The target is a HEPN AbiU2-like domain-containing protein from Psychroflexus.

Target sequence: MEKHLLKIIQTQGVLIMTLKHNVDYMEAYAVFRRKELININHLLRLYHLVQNDSVLILYKLIKNDESYSLDNLKALLFSNKLIDKKDNFLKAVSISKKIKKKYKQLNIEEIRDTYIGHFDLSRNEHYIKSKDFKLLSEYLQDYFWYIESLFGEERTDVDRFSYKSLMPILDLEIKNHKKNNQ

Starting minibinder: MSIESLFKKEGEEFFEELLELIEDAENPKEQLKEFFSDDDEDSDELIKEFLEFAEKKGRFSKLS

Predicted starting complex, target first:
């Protein structure tokens, strides 16, 4: 496989992995916020940055005209005749269509254009629910599993996309917050 | 580069490769539509041209 193509696929994978980590943070924060266990300015600030980063990642994968986008990678893979596993490629294409449909239903492009350009999105702006980011992240992980399957028997370990890398840091911050409020 | 741009570059070779991809697919008509970008008159025209190509090759029945 060409080094150029591998780099494009790896870039897409990094974006998908980053979205997964972002979703893990948003879900953990939402649980502790609901229990009124945390209300620390830097954690709230980080939550909004993570939300904005997630919107940008989805925009890059779906609407931006970069080589690592869903549509451009599809064309690149097809043109390089890397489709020995035709069913897996077609499955990836089918999942990518579901991703684009959900992206459109959520008005993510409008949110990116209108609200992320403003620094005060935290209190008075519309945001996407963490469950909707989770659904898109799960679709993207399923999609990417089929993309990786085109290149051999080995697939990316699902734990690479897990929230485990963020949770020890978040747990520590939450524990410190509880101590200070007791 | 889009799929539509790739077709304009490669012509009938693109159609032959696409036919090989989808002719044995489980849901070829649906998967053909999914392969192209949505809601574009250019995509609809390319699908029409591909179906004419597939009919000329005698592979139309599964795609109709």
């Amino acid at each position: 496989m060409e080094k150029h193509l591998l780099k494009i696929i790896q870039t897409q994978g990094v974006l998908i992995m980053t979205l997964k980590h972002n979703v893990d943070y948003m879900e953990a924060y939402a649980v502790f916020r609901r229990k009124e266990l945390i209300n620390i300015n830097h954690l709230l600030r980080l939550y909004h940055l993570v939300q904005n980063d997630s919107v940008l990642i989805l925009y890059k994968l779906i609407k931006n005209d970069e080589s690592y986008s869903l549509d451009n990678l599809k064309a690149l893979l097809f043109s390089n005749k890397l489709i020995d596993k035709k069913d897996n490629f077609l499955k990836a294409v089918s999942i990518s269509k579901k991703i684009k449909k959900k992206y459109k239903q959520l008005n993510i492009e409008e949110i990116r254009d209108t609200y992320i350009g403003h620094f005060d999105l935290s209190r008075n702006e519309h945001y996407i629910k963490s469950k909707d980011f989770k659904l898109l992240s799960e679709y993207l992980q399923d999609y990417f599993w089929y993309i990786e399957s085109l290149f051999g028997e080995e697939r990316t370990d699902v734990d690479r996309f897990s929230y485990k890398s963020l949770m020890p840091i978040l747990d520590l911050e939450i524990k410190n917050h509880k101590k200070n409020n007791q | 580069m889009s799929i539509e741009s790739l077709f304009k570059k490669e012509g009938e070779e693109f159609f032959e490769e696409l036919l090989e991809l989808i002719e044995d697919a489980e849901n070829p008509k649906e998967q053909l539509k999914e392969f192209f970008s949505d809601d574009d008159e250019d995509s609809d025209e390319l699908i029409k041209e591909f179906l004419e190509f597939a009919e000329k090759k005698g592979r139309f029945s599964k795609l109709s």

All structures and binding effects described here are computed rather than measured.

The first design makes three substitutions in the binder: Leu18Phe, Ala25Ile and Lys33Gly. Leu18, in helix 2, rests against target Phe78, while loop residue Ala25 grazes target Leu90 and Lys33, in helix 3, grazes target Lys97. In this variant, predicted binding is far weaker than in the starting design, which remains the incumbent, the best so far. No reliable binding arrangement emerges. Crowding by the larger side chains, or a helix loosened by glycine, could be responsible.

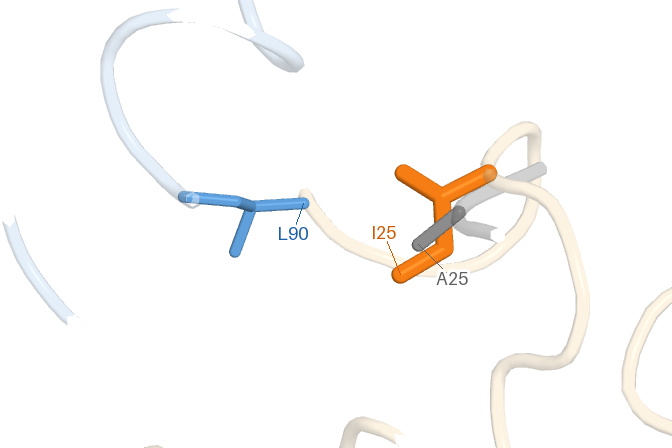
Ala25Ile beside target Leu90, with the old side chain in gray, the new one in orange and the target in blue. Only one of the repeated predictions is pictured each time, with dashes for its possible hydrogen bonds; the text goes by what most predictions agree on, which may be fewer bonds.

Next come Glu17Val and Ser37Ala. Glu17, in helix 2, lies against target Phe78 and forms a salt bridge with target Lys81; loop residue Ser37 brushes target Asp71 and Lys97. The predicted call is far worse, and the incumbent stays. The binder cannot be placed with confidence. Valine cannot keep the salt bridge and is poorly suited to helices, either of which may contribute.

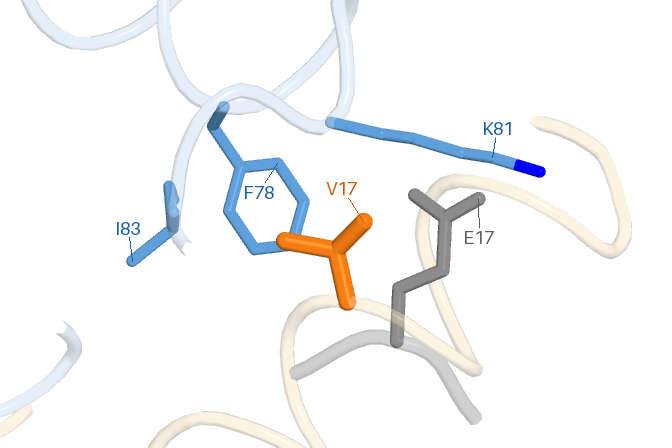
Glu17Val, overlaid on the incumbent's pose, with target Phe78, Lys81 and Ile83.

Leu6Lys and Asp38Ser replace a helix 1 leucine that touches target Ser79 and a loop aspartate that pairs with target Lys97. When they are introduced, modelled binding is weakened, so neither is kept. The binder's position becomes uncertain. Both substitutions make it less negative, which plausibly suits this lysine-rich site poorly.

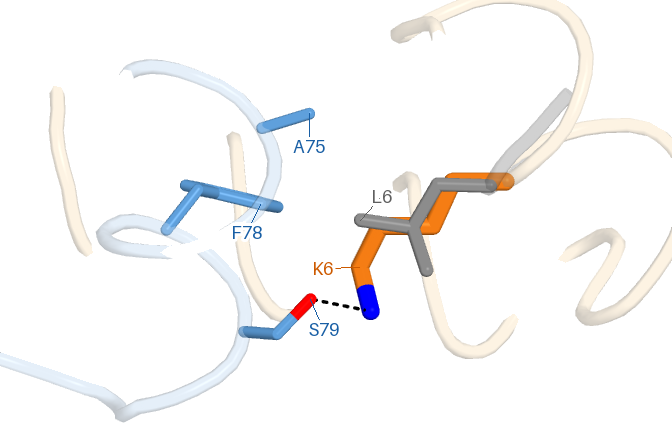
Leu6Lys with target Ala75, Phe78 and Ser79.

Another design combines Ser2Gln, Glu13Ile and Phe35Met. Ser2, near the chain's start, skims target Asn72 and Ala75, and Glu13, in helix 2, pairs with target Lys81. Phe35, in helix 3, sits against target Phe78 and Phe89 and has a backbone hydrogen bond with target Lys74. This variant is expected to bind far more weakly than the incumbent and is dropped. There is no dependable pose to inspect, but losing the aromatic ring or the salt bridge could explain the result.

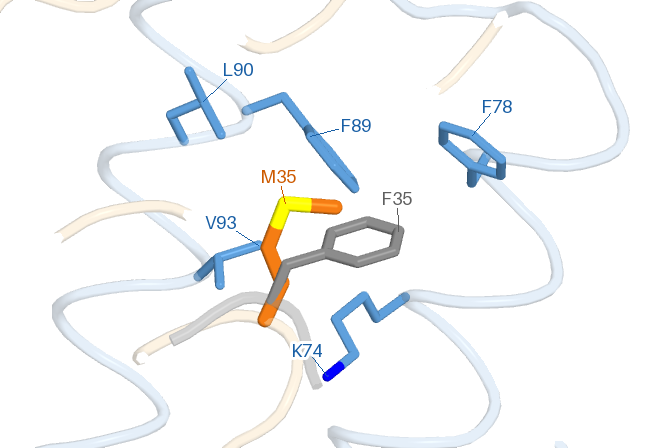
Phe35Met, overlaid on the incumbent's pose, with target Lys74, Phe78, Phe89, Leu90 and Val93.

Glu20Gln and Phe36Arg follow. Glu20, in helix 2, has a backbone hydrogen bond with target Lys86, and loop residue Phe36 lies just within reach of target Lys74 and Lys97. The computed verdict is far worse, leaving the incumbent in place. No convincing complex forms. An arginine near those lysines may be repelled, although this design does not separate the two substitutions.

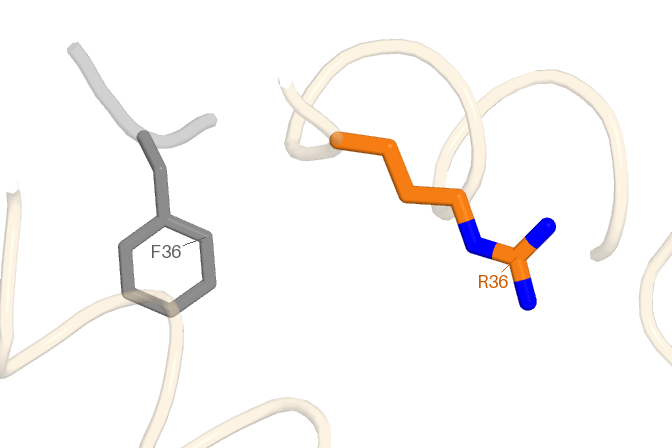
Phe36Arg, overlaid on the incumbent's pose, with no target residue close enough to be drawn.

Glu4Leu, Leu6Lys and Gln31Phe are tried together. In helix 1, Glu4 has no lasting target contact and Leu6 meets target Ser79; Gln31, in helix 3, leans on target Leu90. With these introduced, predicted binding is greatly weakened, and they are discarded. The pose is again unresolved. Leu6Lys has now appeared in two losing designs, which casts suspicion on it without isolating its effect.

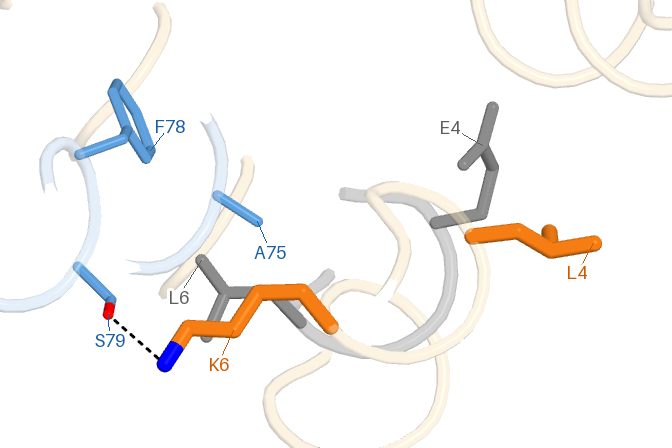
Leu6Lys and Glu4Leu with target Ala75, Phe78 and Ser79.

The next design pairs Glu17Tyr with Glu34Asp. Glu17 contacts target Phe78 and Lys81, while Glu34, in helix 3, touches and hydrogen-bonds to target Ser94. Predicted binding is stronger in this variant, which becomes the incumbent. Tyr17 gives up the salt bridge but lies against both target residues, and the shorter Asp34 keeps its hydrogen bond. Elsewhere, binder Met1 gains a backbone hydrogen bond with target Asn72, binder Ile22 meets target Leu90, and binder Asp38 loses its salt bridge. Tyrosine's ring may suit the neighboring phenylalanine and the lysine's hydrocarbon stem, though either substitution could supply the gain.

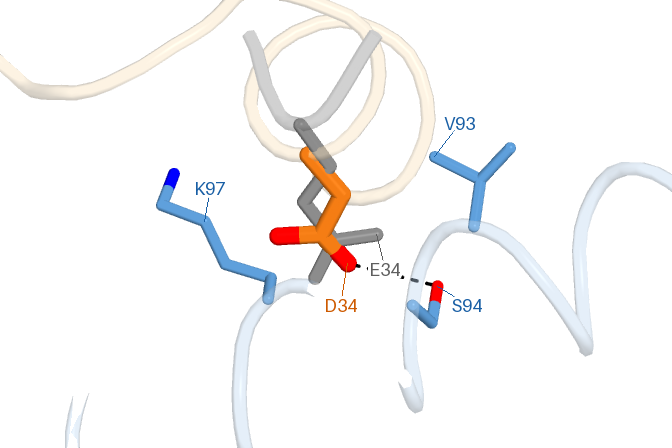
Glu34Asp with target Val93, Ser94 and Lys97.

Onto this background go Leu18Phe, Leu21Ala and Ser37Asn. Leu18 touches target Phe78, and Leu21, a turn further along helix 2, nestles among target Phe78, Lys86, Phe89 and Leu90. Ser37 only brushes target Lys74, Lys97 and Lys100. The prediction is far worse, so the incumbent holds. No trustworthy pose is found. Alanine probably leaves a hydrophobic gap, though Leu18Phe also featured in an earlier loss.

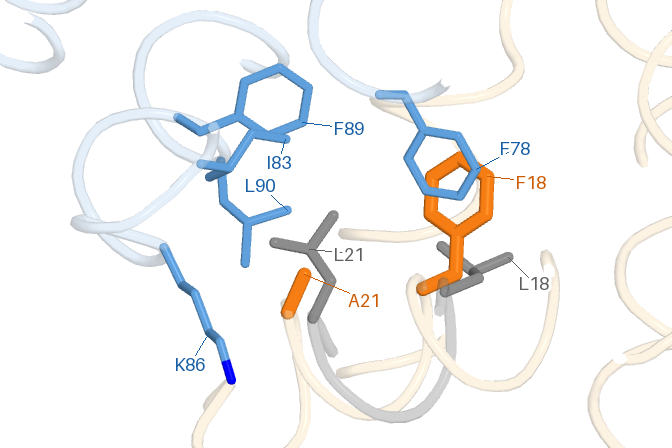
Leu21Ala and Leu18Phe, overlaid on the incumbent's pose, with target Phe78, Ile83, Lys86, Phe89 and Leu90.

Glu20Asp and Ala25Arg alter the residue bonded to target Lys86 and the loop alanine at the edge of target Leu90. Introducing them leaves computed binding essentially unchanged, and they are not carried forward. Asp20 keeps the backbone hydrogen bond, while Arg25 lies along target Leu90 and forms a salt bridge with target Asp87. Packing around target Phe78 and Ser79 grows, but binder Asp34 loses its hydrogen bond. Added contacts need not yield a net gain.

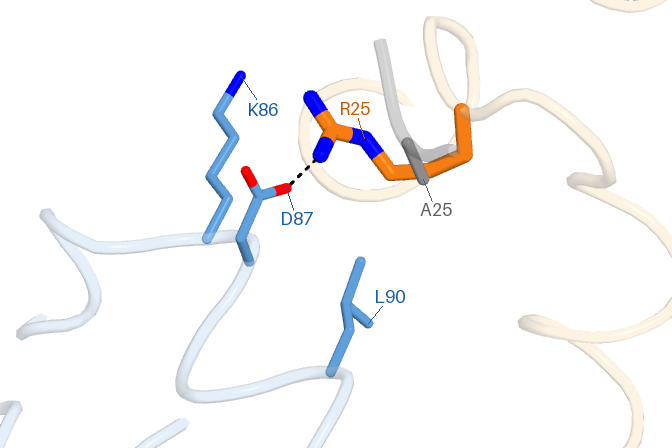
Ala25Arg with target Lys86, Asp87 and Leu90.

Next are Phe14Ala and Glu49Lys. Phe14, in helix 2, rests on target Phe78, whereas Glu49, in helix 4, has no consistent target contact. The variant is predicted to bind more strongly and takes over as incumbent. Ala14 hardly reaches target Phe78, but binder Ile3 and Phe7 now settle against it. Binder Leu21 trades target Leu90 for Ile83, binder Met1 loses its hydrogen bond, and Lys49 finds no steady partner. Removing a bulky ring may let helix 1 fit more closely, although the charge reversal could also matter.

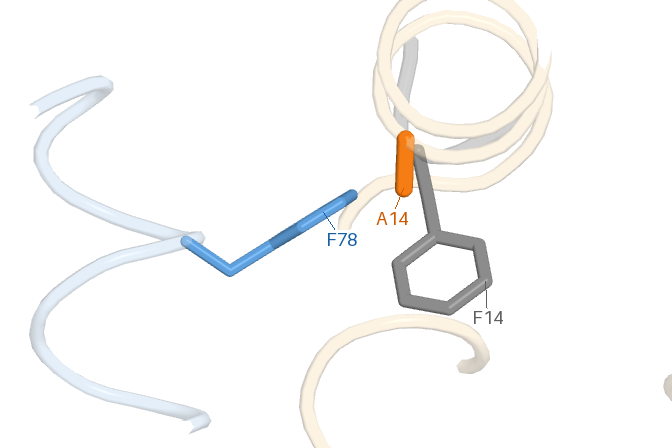
Phe14Ala with target Phe78.

Tyr17Phe, Glu20Asn and Phe35Tyr come together. Tyr17 lies on target Phe78 and Lys81, Glu20 bonds to target Lys86, and Phe35 sits among target Lys74, Phe78 and Phe89. The predicted call is far worse, and the incumbent is retained. The binder has no well-defined placement. A hydroxyl added at position 35 may fit badly in hydrophobic surroundings, but the hydroxyl lost at 17 or the charge lost at 20 could also count.

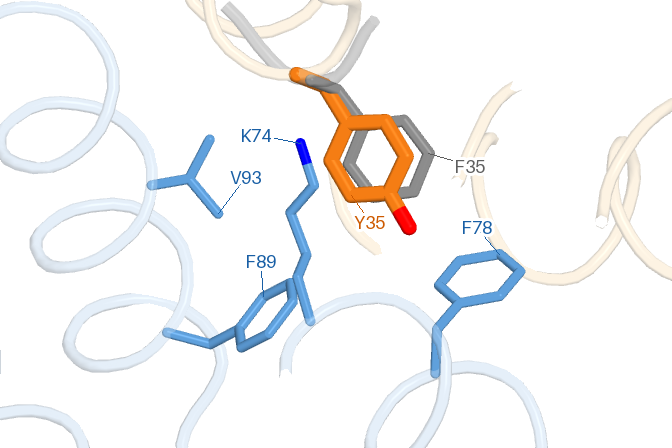
Phe35Tyr with target Lys74, Phe78, Phe89 and Val93.

Another design carries Glu10Lys, Gln31Asn and Ser64Gln. Gln31 touches target Leu90, while Glu10, in helix 1, and the terminal Ser64 make no sustained target contact. When these are introduced, modelled binding improves, giving a new incumbent. Asn31 still touches target Leu90 and the other two remain unengaged, so the contacts do not explain the gain.

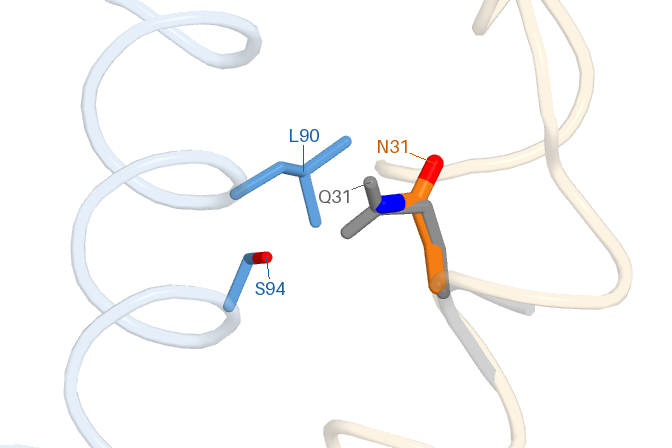
Gln31Asn with target Leu90 and Ser94.

Leu21Met and Asn31Ile follow. Leu21 is surrounded by target Phe78, Ile83, Lys86 and Phe89, and Asn31 adjoins target Leu90. In this variant, expected binding is weaker than in the incumbent, which stays. Met21 reaches target Leu90 but loses target Ile83, and Ile31 retains the Leu90 contact. Flexible methionine may fill the space less snugly than leucine, or position 31 may prefer a polar side chain.

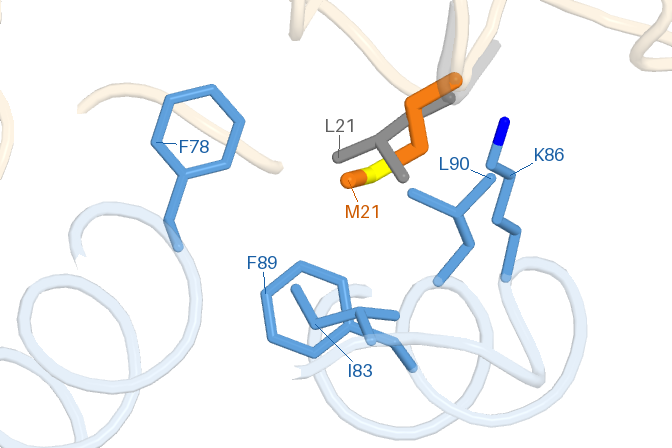
Leu21Met with target Phe78, Ile83, Lys86, Phe89 and Leu90.

Phe7Met and Glu20Gln change a helix 1 ring that touches target Phe78 and the glutamate bonded to target Lys86. The computed verdict is no real difference, so neither is adopted. Both contacts survive, and binder Ala14 now rests against target Phe78. A backbone hydrogen bond can outlast a side-chain swap, which may explain the tolerance at position 20. That tolerance also points toward Phe36Arg in the earlier loss involving Glu20Gln, although the background differs.

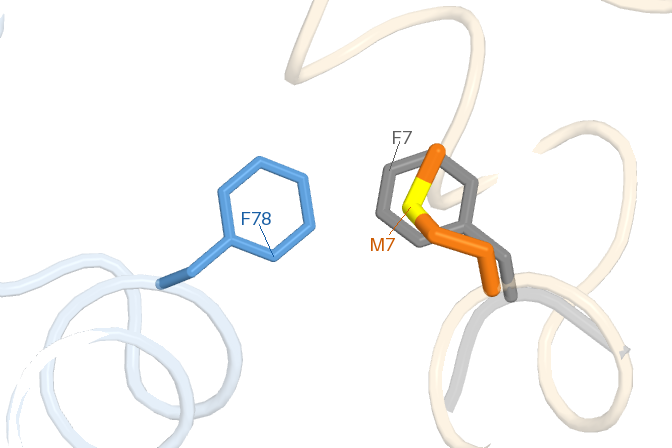
Phe7Met with target Phe78.

Glu20Trp, Phe35Trp and Phe36Tyr replace residues that have backbone hydrogen bonds with target Lys86, Lys74 and Lys97, respectively; Phe35 also presses against target Lys74, Phe78 and Phe89. On their introduction, predicted binding is greatly weakened, and the incumbent stands. Both tryptophans keep the old contacts, with Trp20 also leaning on target Lys86 and Trp35 reaching target Val93. Tyr36 loses its hydrogen bond, and binder Leu21 shifts from target Ile83 to Leu90. The larger rings may nudge the interface out of its preferred fit.

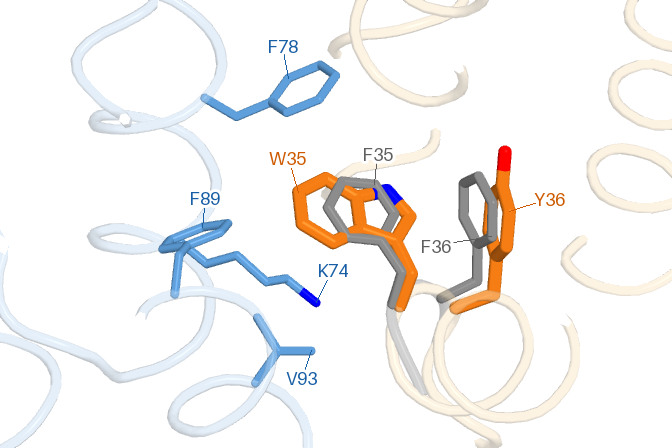
Phe35Trp and Phe36Tyr with target Lys74, Phe78, Phe89 and Val93.

The best design overall carries Glu10Lys, Phe14Ala, Glu17Tyr, Gln31Asn, Glu34Asp, Glu49Lys and Ser64Gln. It is predicted to bind far better than the start, with a confidently modelled interface.

Final sequence: MSIESLFKKKGEEAFEYLLELIEDAENPKENLKDFFSDDDEDSDELIKKFLEFAEKKGRFSKLQ

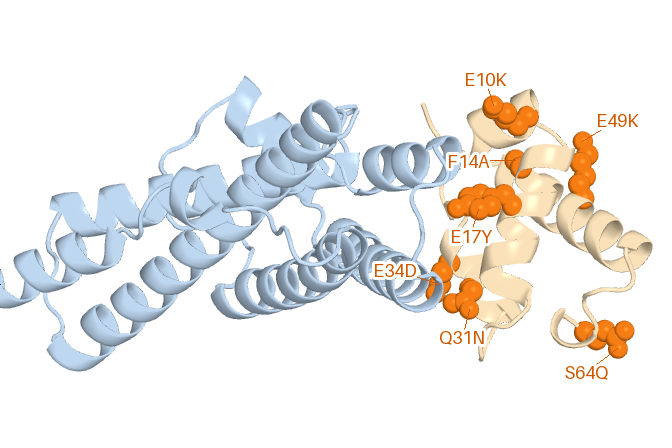
The final complex, with the target in pale blue, the binder in pale orange and side chains that differ from the start as orange spheres.

The predictions favor a binder that surrounds target Phe78 with hydrophobic and aromatic side chains, here Ile3, Leu6, Phe7, Tyr17, Leu18, Leu21 and Phe35, the last two also meeting target Phe89. Fit appears to matter more than bulk: alanine serves at binder position 14, and methionine is tolerated at 7. Binder Ile22 and the small, polar Asn31 cover target Leu90.

Around this patch, the favored design meets target Ser94 with Asp34, and target Lys97 and Lys104 with salt bridges from the acidic Asp38 and Asp39, the former present again in the final model. Backbone hydrogen bonds link binder positions 20, 33, 35 and 36 to target lysines, and position 20 accepts glutamate, aspartate or glutamine.

The predictions argue for keeping the binder's leucines at 6, 18 and 21, tyrosine at 17, and phenylalanines at 35 and 36. They discourage positive charge at 6 or 36, a ring at 18, alanine or methionine at 21, and even close aromatic relatives at 35. Because every design changes several residues at once, each of these preferences is an inference from combinations.